User: Which surface does this nanobody cover on its target, late endosomal/lysosomal adaptor and MAPK and MTOR activator 5 from Naegleria?

Target: MDESVKQLNQQVQSQEEEILGYCCADNNGFCINSFGNLENNAEATSGYIRGILKRANRLALSNGQSNPVVVVECDSTKYILQSQDNANVCVVRKSSQNNLSSESEQEKE

Starting nanobody: QVQLVESGGGLVQAGGSLRLSCAASGFTHPILFEHWYRQAPGKEREWVAAITFSSGKTHYADSVKGRFTISRDNAKNTVYLQMNSLKPEDTAVYYCNVYSDGNSDSFLQYWGQGTQVTVSA

Modelled complex:
Amino acid sequence: MDESVKQLNQQVQSQEEEILGYCCADNNGFCINSFGNLENNAEATSGYIRGILKRANRLALSNGQSNPVVVVECDSTKYILQSQDNANVCVVRKSSQNNLSSESEQEKE
Amino acid sequence: QVQLVESGGGLVQAGGSLRLSCAASGFTHPILFEHWYRQAPGKEREWVAAITFSSGKTHYADSVKGRFTISRDNAKNTVYLQMNSLKPEDTAVYYCNVYSDGNSDSFLQYWGQGTQVTVSA
Repeated sequence: MDESVKQLNQQVQSQEEEILGYCCADNNGFCINSFGNLENNAEATSGYIRGILKRANRLALSNGQSNPVVVVECDSTKYILQSQDNANVCVVRKSSQNNLSSESEQEKE
Repeated sequence: QVQLVESGGGLVQAGGSLRLSCAASGFTHPILFEHWYRQAPGKEREWVAAITFSSGKTHYADSVKGRFTISRDNAKNTVYLQMNSLKPEDTAVYYCNVYSDGNSDSFLQYWGQGTQVTVSA
């Protein structure tokens, strides 16, 4: 457990997957906070985040599981949804999958 | 074992300044971003500021924009909150909250124990 080495590795590892946005909703679907590309639609987004996680929790629990992680992958971004305690969190990142599926765009820049 | 230790709180008069620190240790996954939150007595916990590790971009709640500045020192693995032009309504316990990568496409969240800031009129 070496903090200096891990800090350097974190910088190198995070170069390709930038955090684009964040939104956190309470269990009633109201926004606790947001930043980045989710900021301008935080109210609606919070409701969606809570709704998705409520359904995912129901699916997991009905099959003897808990603490699901939901990934919604779009062309250029992916949304990673998790709940912890009474917080329903969505983190938005660039999609590594999109880089492979947009090889023609790579030629164009 | 992951630890987040806040420090730098105290008693200050309105108009004064304080600098909070959040020292992180024990992380086994890359840190993604860090928040400062605060909680006044009898109130819900309120988000204050955020900084992303990859880009260094900063974000602030409207109530603190222009007065507070979040920054980090990667060599010390420490995040700071510079609080200027403090007001009595800034009185609260301030918490450090860190998100790291988890396994696969997941993340982990960690909280510090908090540091008290008291701003007298």

Expert: It covers a face of strands and adjoining loops. Numbering runs sequentially along each chain, without an antibody scheme. The nanobody's CDR1, CDR2 and nearby framework sit against target I19, Y22, N33 and F35. CDR3 reaches across target V69, V71, I80, V89 and V91, with polar K78, Q82, Q84 and R93 alongside.

Every structure and binding outcome here is computed rather than measured. Each mutant is built on and compared with the reference, the best design so far.

User: Is it correct to say that Y99N/L108P outperforms the starting design?

Expert: No, it is predicted to underperform. In CDR3, Y99 hydrogen-bonds to target Y22 and rests against Y22 and V89, while L108 has no lasting contact. The mutant cannot be placed reliably. Asparagine removes the ring and proline restricts the backbone, so either could be responsible.

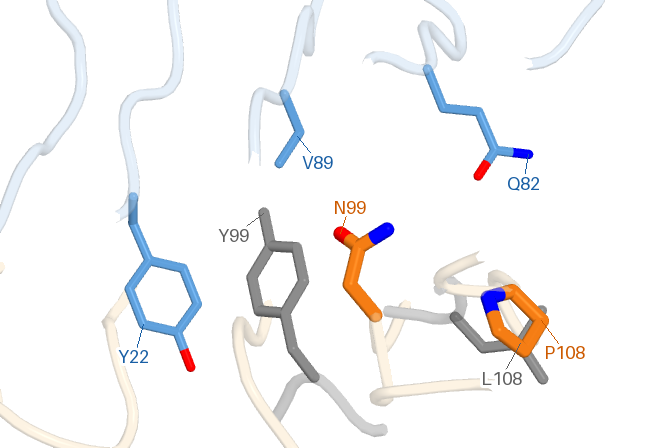
Y99N/L108P near target Y22, Q82 and V89, with old side chains gray, new ones orange and target residues blue. In every panel, a dashed line is a polar contact in that particular model; the description keeps to bonds found in a majority of the models.

User: Could G26Y/H29Q/P30N weaken the interaction?

Expert: Unlikely; predicted binding stays similar. None of these CDR1 positions holds the target in the reference. The nanobody shifts and N30 meets target E16, with no net benefit, so the starting design remains the reference.

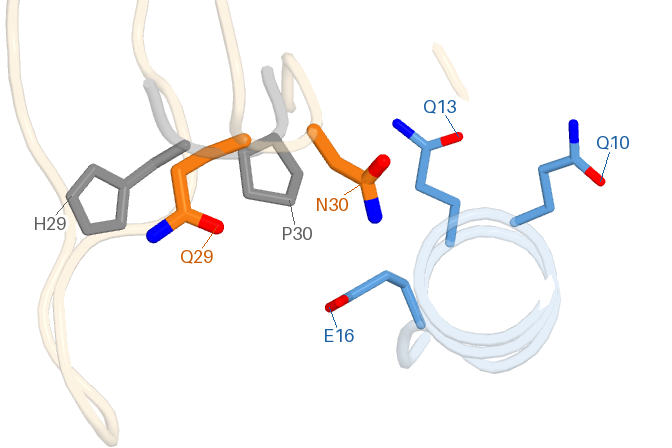
P30N and H29Q near target Q10, Q13 and E16.

User: Assess whether F27K/Y99F damages binding.

Expert: It does; modelled binding suffers. Lacking the hydroxyl, F99 gives up target Y22 and lies against V89 and V91. K27 in CDR1, previously out of contact, grazes the target's N-terminus. The nanobody moves, its T28 and F53 reaching target V5 and N9 while its F107 leaves V89. Either replacement could drive that rearrangement.

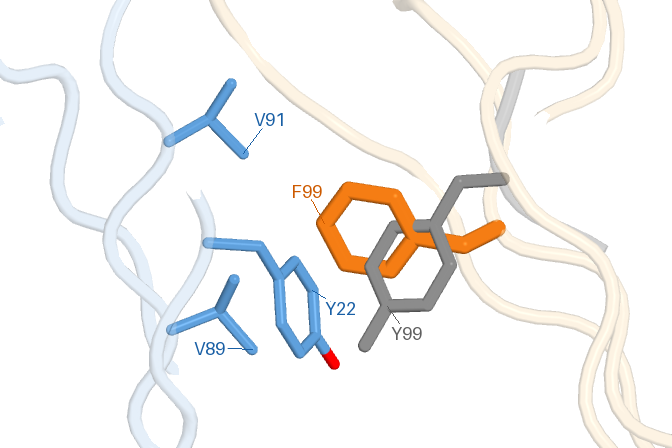
Y99F near target Y22, V89 and V91.

User: Does G26L/L32F/F107M outperform the reference?

Expert: No, it is predicted to fall far short, with no dependable placement. Position 26 starts out of contact, L32 leans on target I19, and F107 in CDR3 covers target I80, Q82, V89 and V91. Flexible methionine may replace that broad ring poorly, though the CDR1 replacements could contribute.

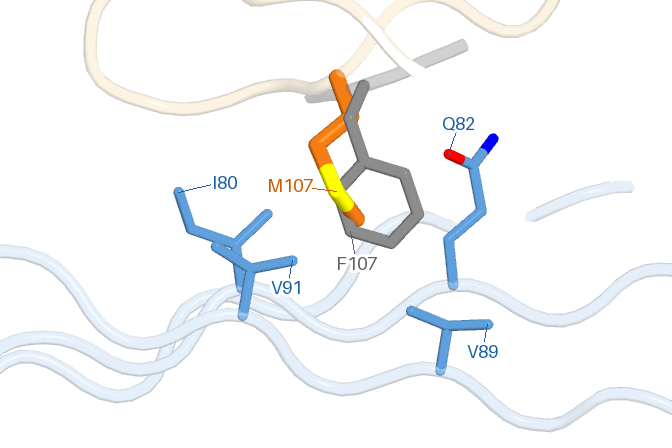
F107M near target I80, Q82, V89 and V91.

User: Could F33A/D105Y weaken the interaction?

Expert: Yes, it likely does, and no convincing complex emerges. F33 in CDR1 spans target I19, Y22, F35 and V91, which alanine is too small to do. D105 in CDR3 touches target V71 and forms a salt bridge with K78, which neutral tyrosine cannot keep.

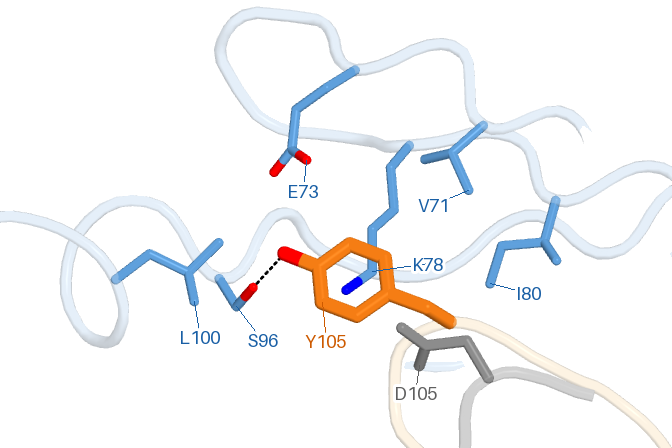
D105Y near target V71, K78 and I80.

User: Assess whether D101E/G102A/D105N damages binding.

Expert: It doesn't; predicted binding improves, and this mutant becomes the reference. Within CDR3, E101 keeps the salt bridge to target R93, and A102, like the glycine, makes no lasting contact. N105 stays against target V71 and trades the K78 salt bridge for a hydrogen bond, while the nanobody's S104 gains a backbone hydrogen bond to K78. The loop may sit better, but no single replacement can take the credit.

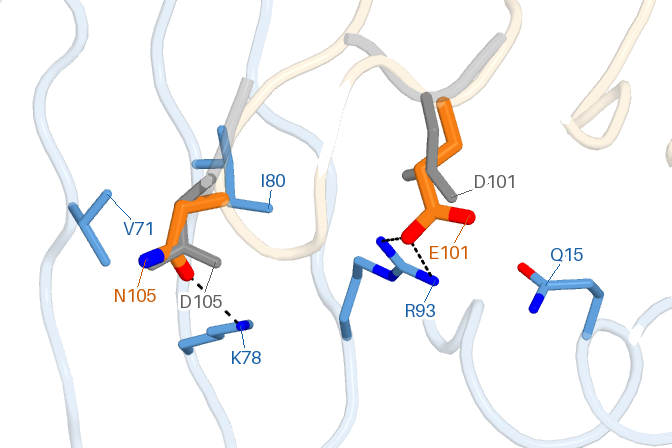
D105N and D101E near target V71, K78 and R93.

User: Is it correct that Y99I/F107Y outperforms this new reference?

Expert: No, it is expected to do far worse. Y99 rests on target V89 here, whereas I99 only brushes Y22. Y107 keeps the phenylalanine's contacts and adds hydrogen bonds to the backbone of target Q82 and V89, and the nanobody's W111 reaches Q84. The lost ring at 99, or the cost of burying a hydroxyl at 107, may outweigh those additions.

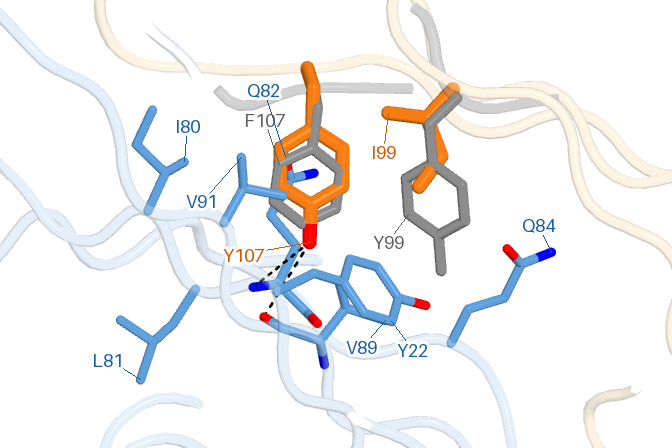
F107Y and Y99I near target Y22, I80, Q82 and V89.

User: Could S104R/N105L weaken the interaction?

Expert: Yes, it likely weakens it. S104 makes backbone hydrogen bonds with target K78 and R93, but R104 loses both, perhaps repelled by their positive charges. L105 cannot supply asparagine's hydrogen bond, leaves target V71 and only skims K78 and I80.

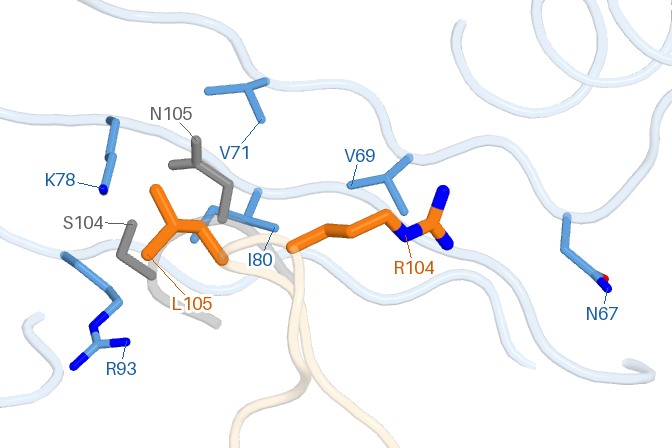
N105L and S104R near target V71, K78 and R93.

User: Assess whether F107M/L108I damages binding.

Expert: It does; computed binding suffers. M107 keeps target I80, V91 and the backbone bond to Q82, but no longer lies against Q82 or V89. I108 gains only a faint touch on Q84. The nanobody's K57 pairs with target E18, yet its L32 leaves I19 and its F33 and T52 leave F35. A less well filled site at 107 may loosen the wider interface.

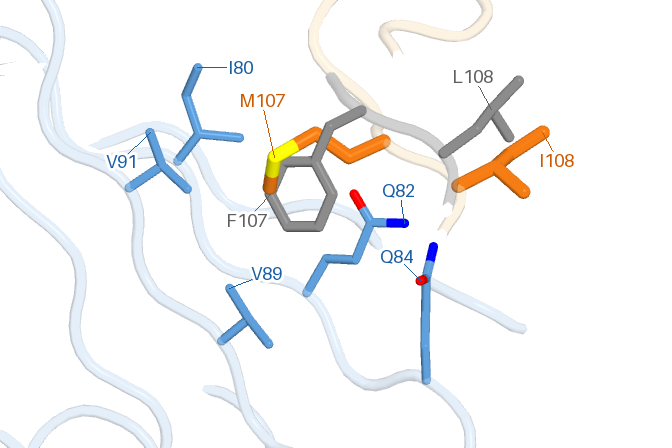
F107M/L108I near target I80, Q82, Q84 and V91.

User: Does S106A/F107T outperform the reference?

Expert: No, it is predicted to be far weaker, and its position on the target is uncertain. S106 normally rests on target V69. Alanine is a modest change there, so the likelier cause is small, polar threonine leaving the hydrophobic patch under F107 uncovered.

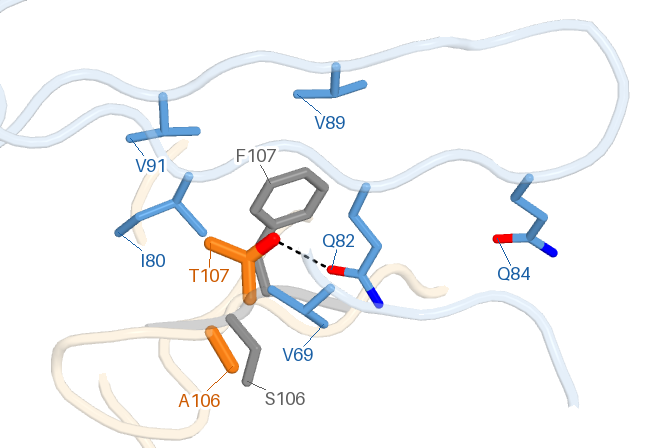
F107T and S106A near target V69, I80, V89 and V91.

User: Could Y99R/N103L weaken the interaction?

Expert: Yes, a large loss is predicted. R99 hydrogen-bonds to target Y22 but gives up V89, and L103 loses asparagine's light touch on R93. The nanobody's T52, S104 and S106 also let go of target F35, K78 and V69, respectively. A hydrogen bond from 99 seems insufficient without the ring.

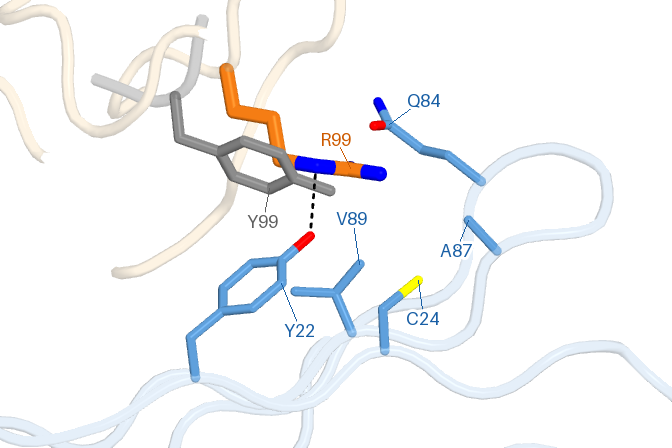
Y99R near target Y22, Q84 and V89.

User: Assess whether T52S/S54L damages binding.

Expert: It does; modelled binding suffers badly. In CDR2, position 52 moves from target F35 to a hydrogen bond with Y22, while 54 moves from E16 onto F35. The nanobody shifts, gaining contacts with target E39 and N33, but its F33 leaves F35 and its S106 leaves V69. Leucine may be competing for target F35 and pulling the nanobody out of register.

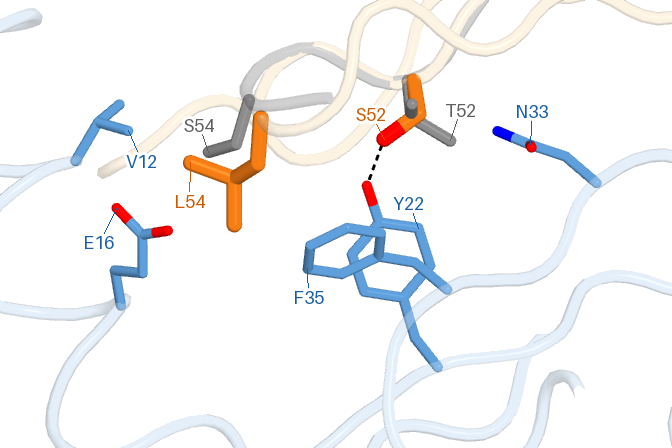
S54L and T52S near target E16, Y22 and F35, with the old nanobody laid onto the new pose.

User: Is it correct that F33Y/N105Q outperforms the reference?

Expert: No, it is predicted to underperform by a wide margin. Y33 keeps target Y22 and F35 and swaps V91 for I19, while the nanobody's T52 leaves F35. Q105 retains target V71 but loses the K78 hydrogen bond. A hydroxyl may suit the greasy site at 33 poorly, and glutamine may be too long at 105.

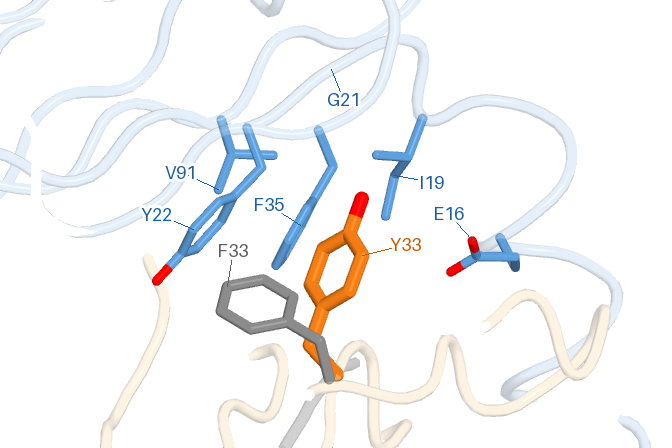
F33Y near target I19, Y22, F35 and V91.

User: Could T52I/Q109F weaken the interaction?

Expert: Unlikely; it should strengthen it in the predictions, making this mutant the reference. I52 keeps threonine's contact with target F35 using a fully nonpolar side chain. F109 in CDR3 gives up a hydrogen bond to target Q84 but lies across both Q82 and Q84, and framework W111 now bonds to Q84. The nanobody's L32 leaves I19. Added hydrophobic burial at either position could explain the gain.

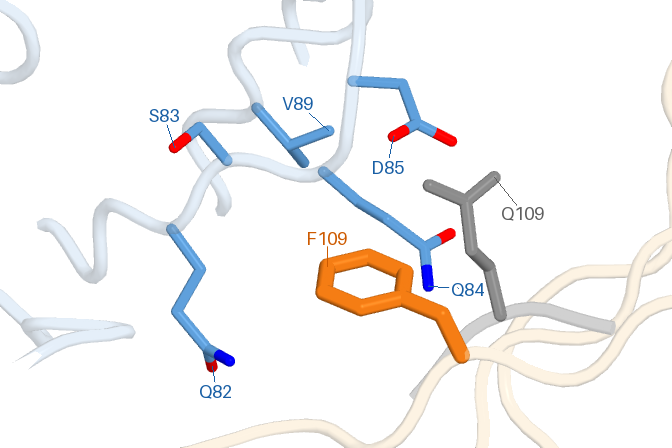
Q109F near target Q82, S83 and Q84.

User: Assess whether F33L/H35M damages binding.

Expert: It doesn't; predicted binding improves, and both replacements join the reference. In CDR1, L33 holds target Y22 and F35 but drops I19 and V91. M35 settles against target Y22, where histidine only grazed Y22 and N33. The two aliphatic side chains may fit around that tyrosine better, although their effects cannot be separated.

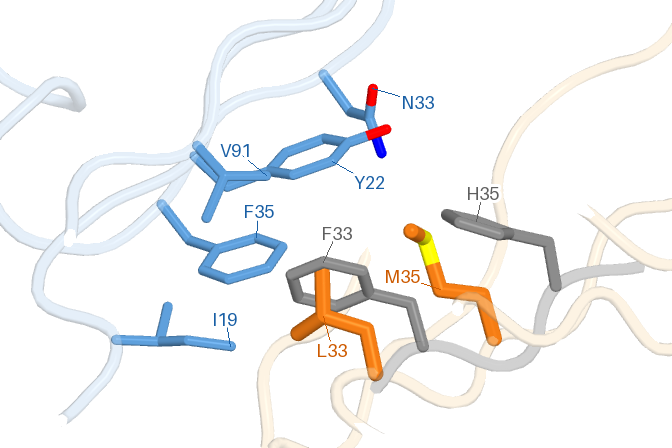
F33L/H35M near target Y22, N33 and F35.

User: Does E101S/S104D outperform the reference?

Expert: No, it is expected to underperform. S101 relieves the closeness of like charges with target E17, but loses the R93 salt bridge. D104 keeps the backbone bond to target K78 and loses the one to R93. Holding R93 seems to matter more than avoiding E17.

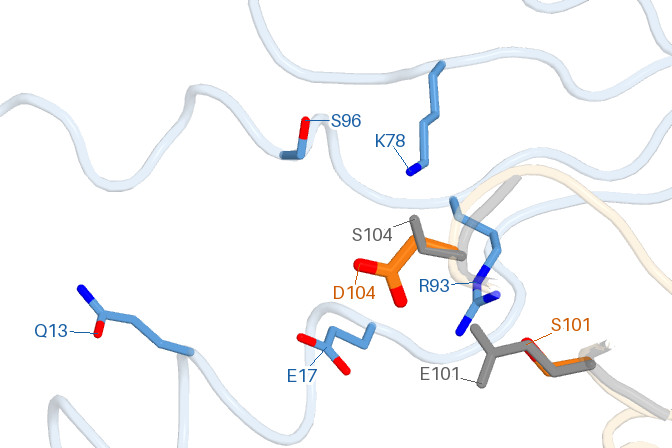
S104D and E101S near target E17, K78 and R93.

User: Could S104Y/F107L/F109Y weaken the interaction?

Expert: Yes, it likely weakens it. Y104 leans on target K78 and bonds to the S96 backbone, but loses serine's backbone bonds. L107 and Y109 both stop lying against target Q82, though the backbone bond from 107 survives. The nanobody shifts, and its Y99 replaces W111 in bonding to Q84. Poorer coverage of Q82 is one plausible cause.

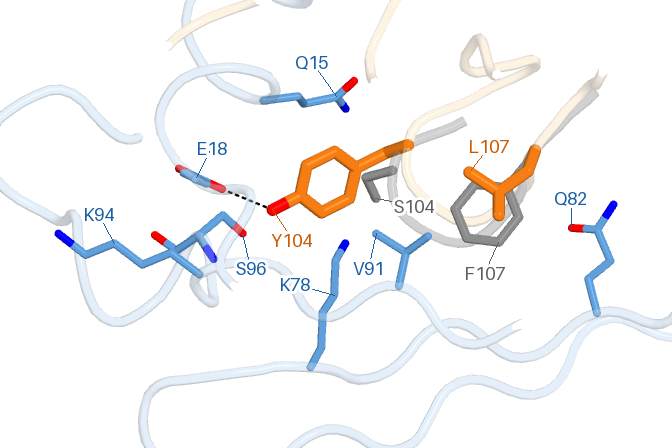
S104Y and F107L near target K78, Q82, V91 and S96.

User: Assess whether F53T/N105V/F107W damages binding.

Expert: It does; computed binding drops sharply. Position 53 in CDR2 has no lasting contact either way. V105 loses target V71 and K78, and W107 keeps only I80, suggesting that tryptophan is too large. The nanobody shifts: its Y99 leaves target Y22 and V89 for I19 and V91, while its Y37 bonds to Y22.

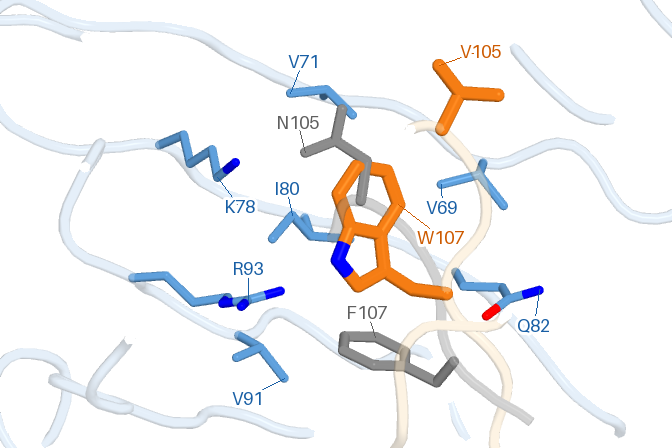
F107W and N105V near target V71, K78, I80 and Q82.

User: Which design is best overall, and what does this target want?

Expert: The best carries F33L/H35M/T52I/D101E/G102A/D105N/Q109F. It is predicted to bind far better than the start, with a confidently modelled interface.

Final nanobody: QVQLVESGGGLVQAGGSLRLSCAASGFTHPILLEMWYRQAPGKEREWVAAIIFSSGKTHYADSVKGRFTISRDNAKNTVYLQMNSLKPEDTAVYYCNVYSEANSNSFLFYWGQGTQVTVSA

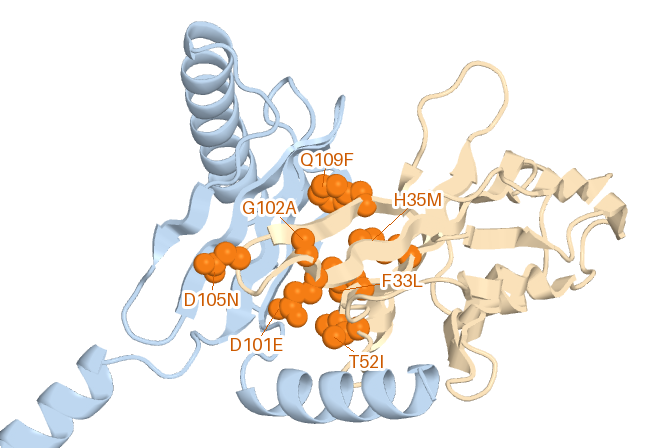
The whole final complex, with the target pale blue, the nanobody pale orange and side chains that differ from the start as orange spheres.

The predictions favor hydrophobic cover around target Y22 and F35, from the nanobody's L33, M35 and A50, supported by W47 and H59. Its I52 adds a nonpolar contact, ending up against target I19.

In CDR3, they favor tyrosine at 99 against target Y22 and V89, and phenylalanine at 107 over I80, Q82 and V91. Every mutant altering either fares worse, though always with other replacements present. A further ring at 109 suits target Q82 and Q84, with W111 bonding to Q84.

At the charged edge, they favor an acid at 101 for target R93, serine at 104 for backbone bonds, and a short polar residue at 105, such as asparagine, for K78. They argue against bulk at 104 and 105, a tiny side chain or tyrosine at 33, and trading well-seated hydrophobic contacts for extra hydrogen bonds.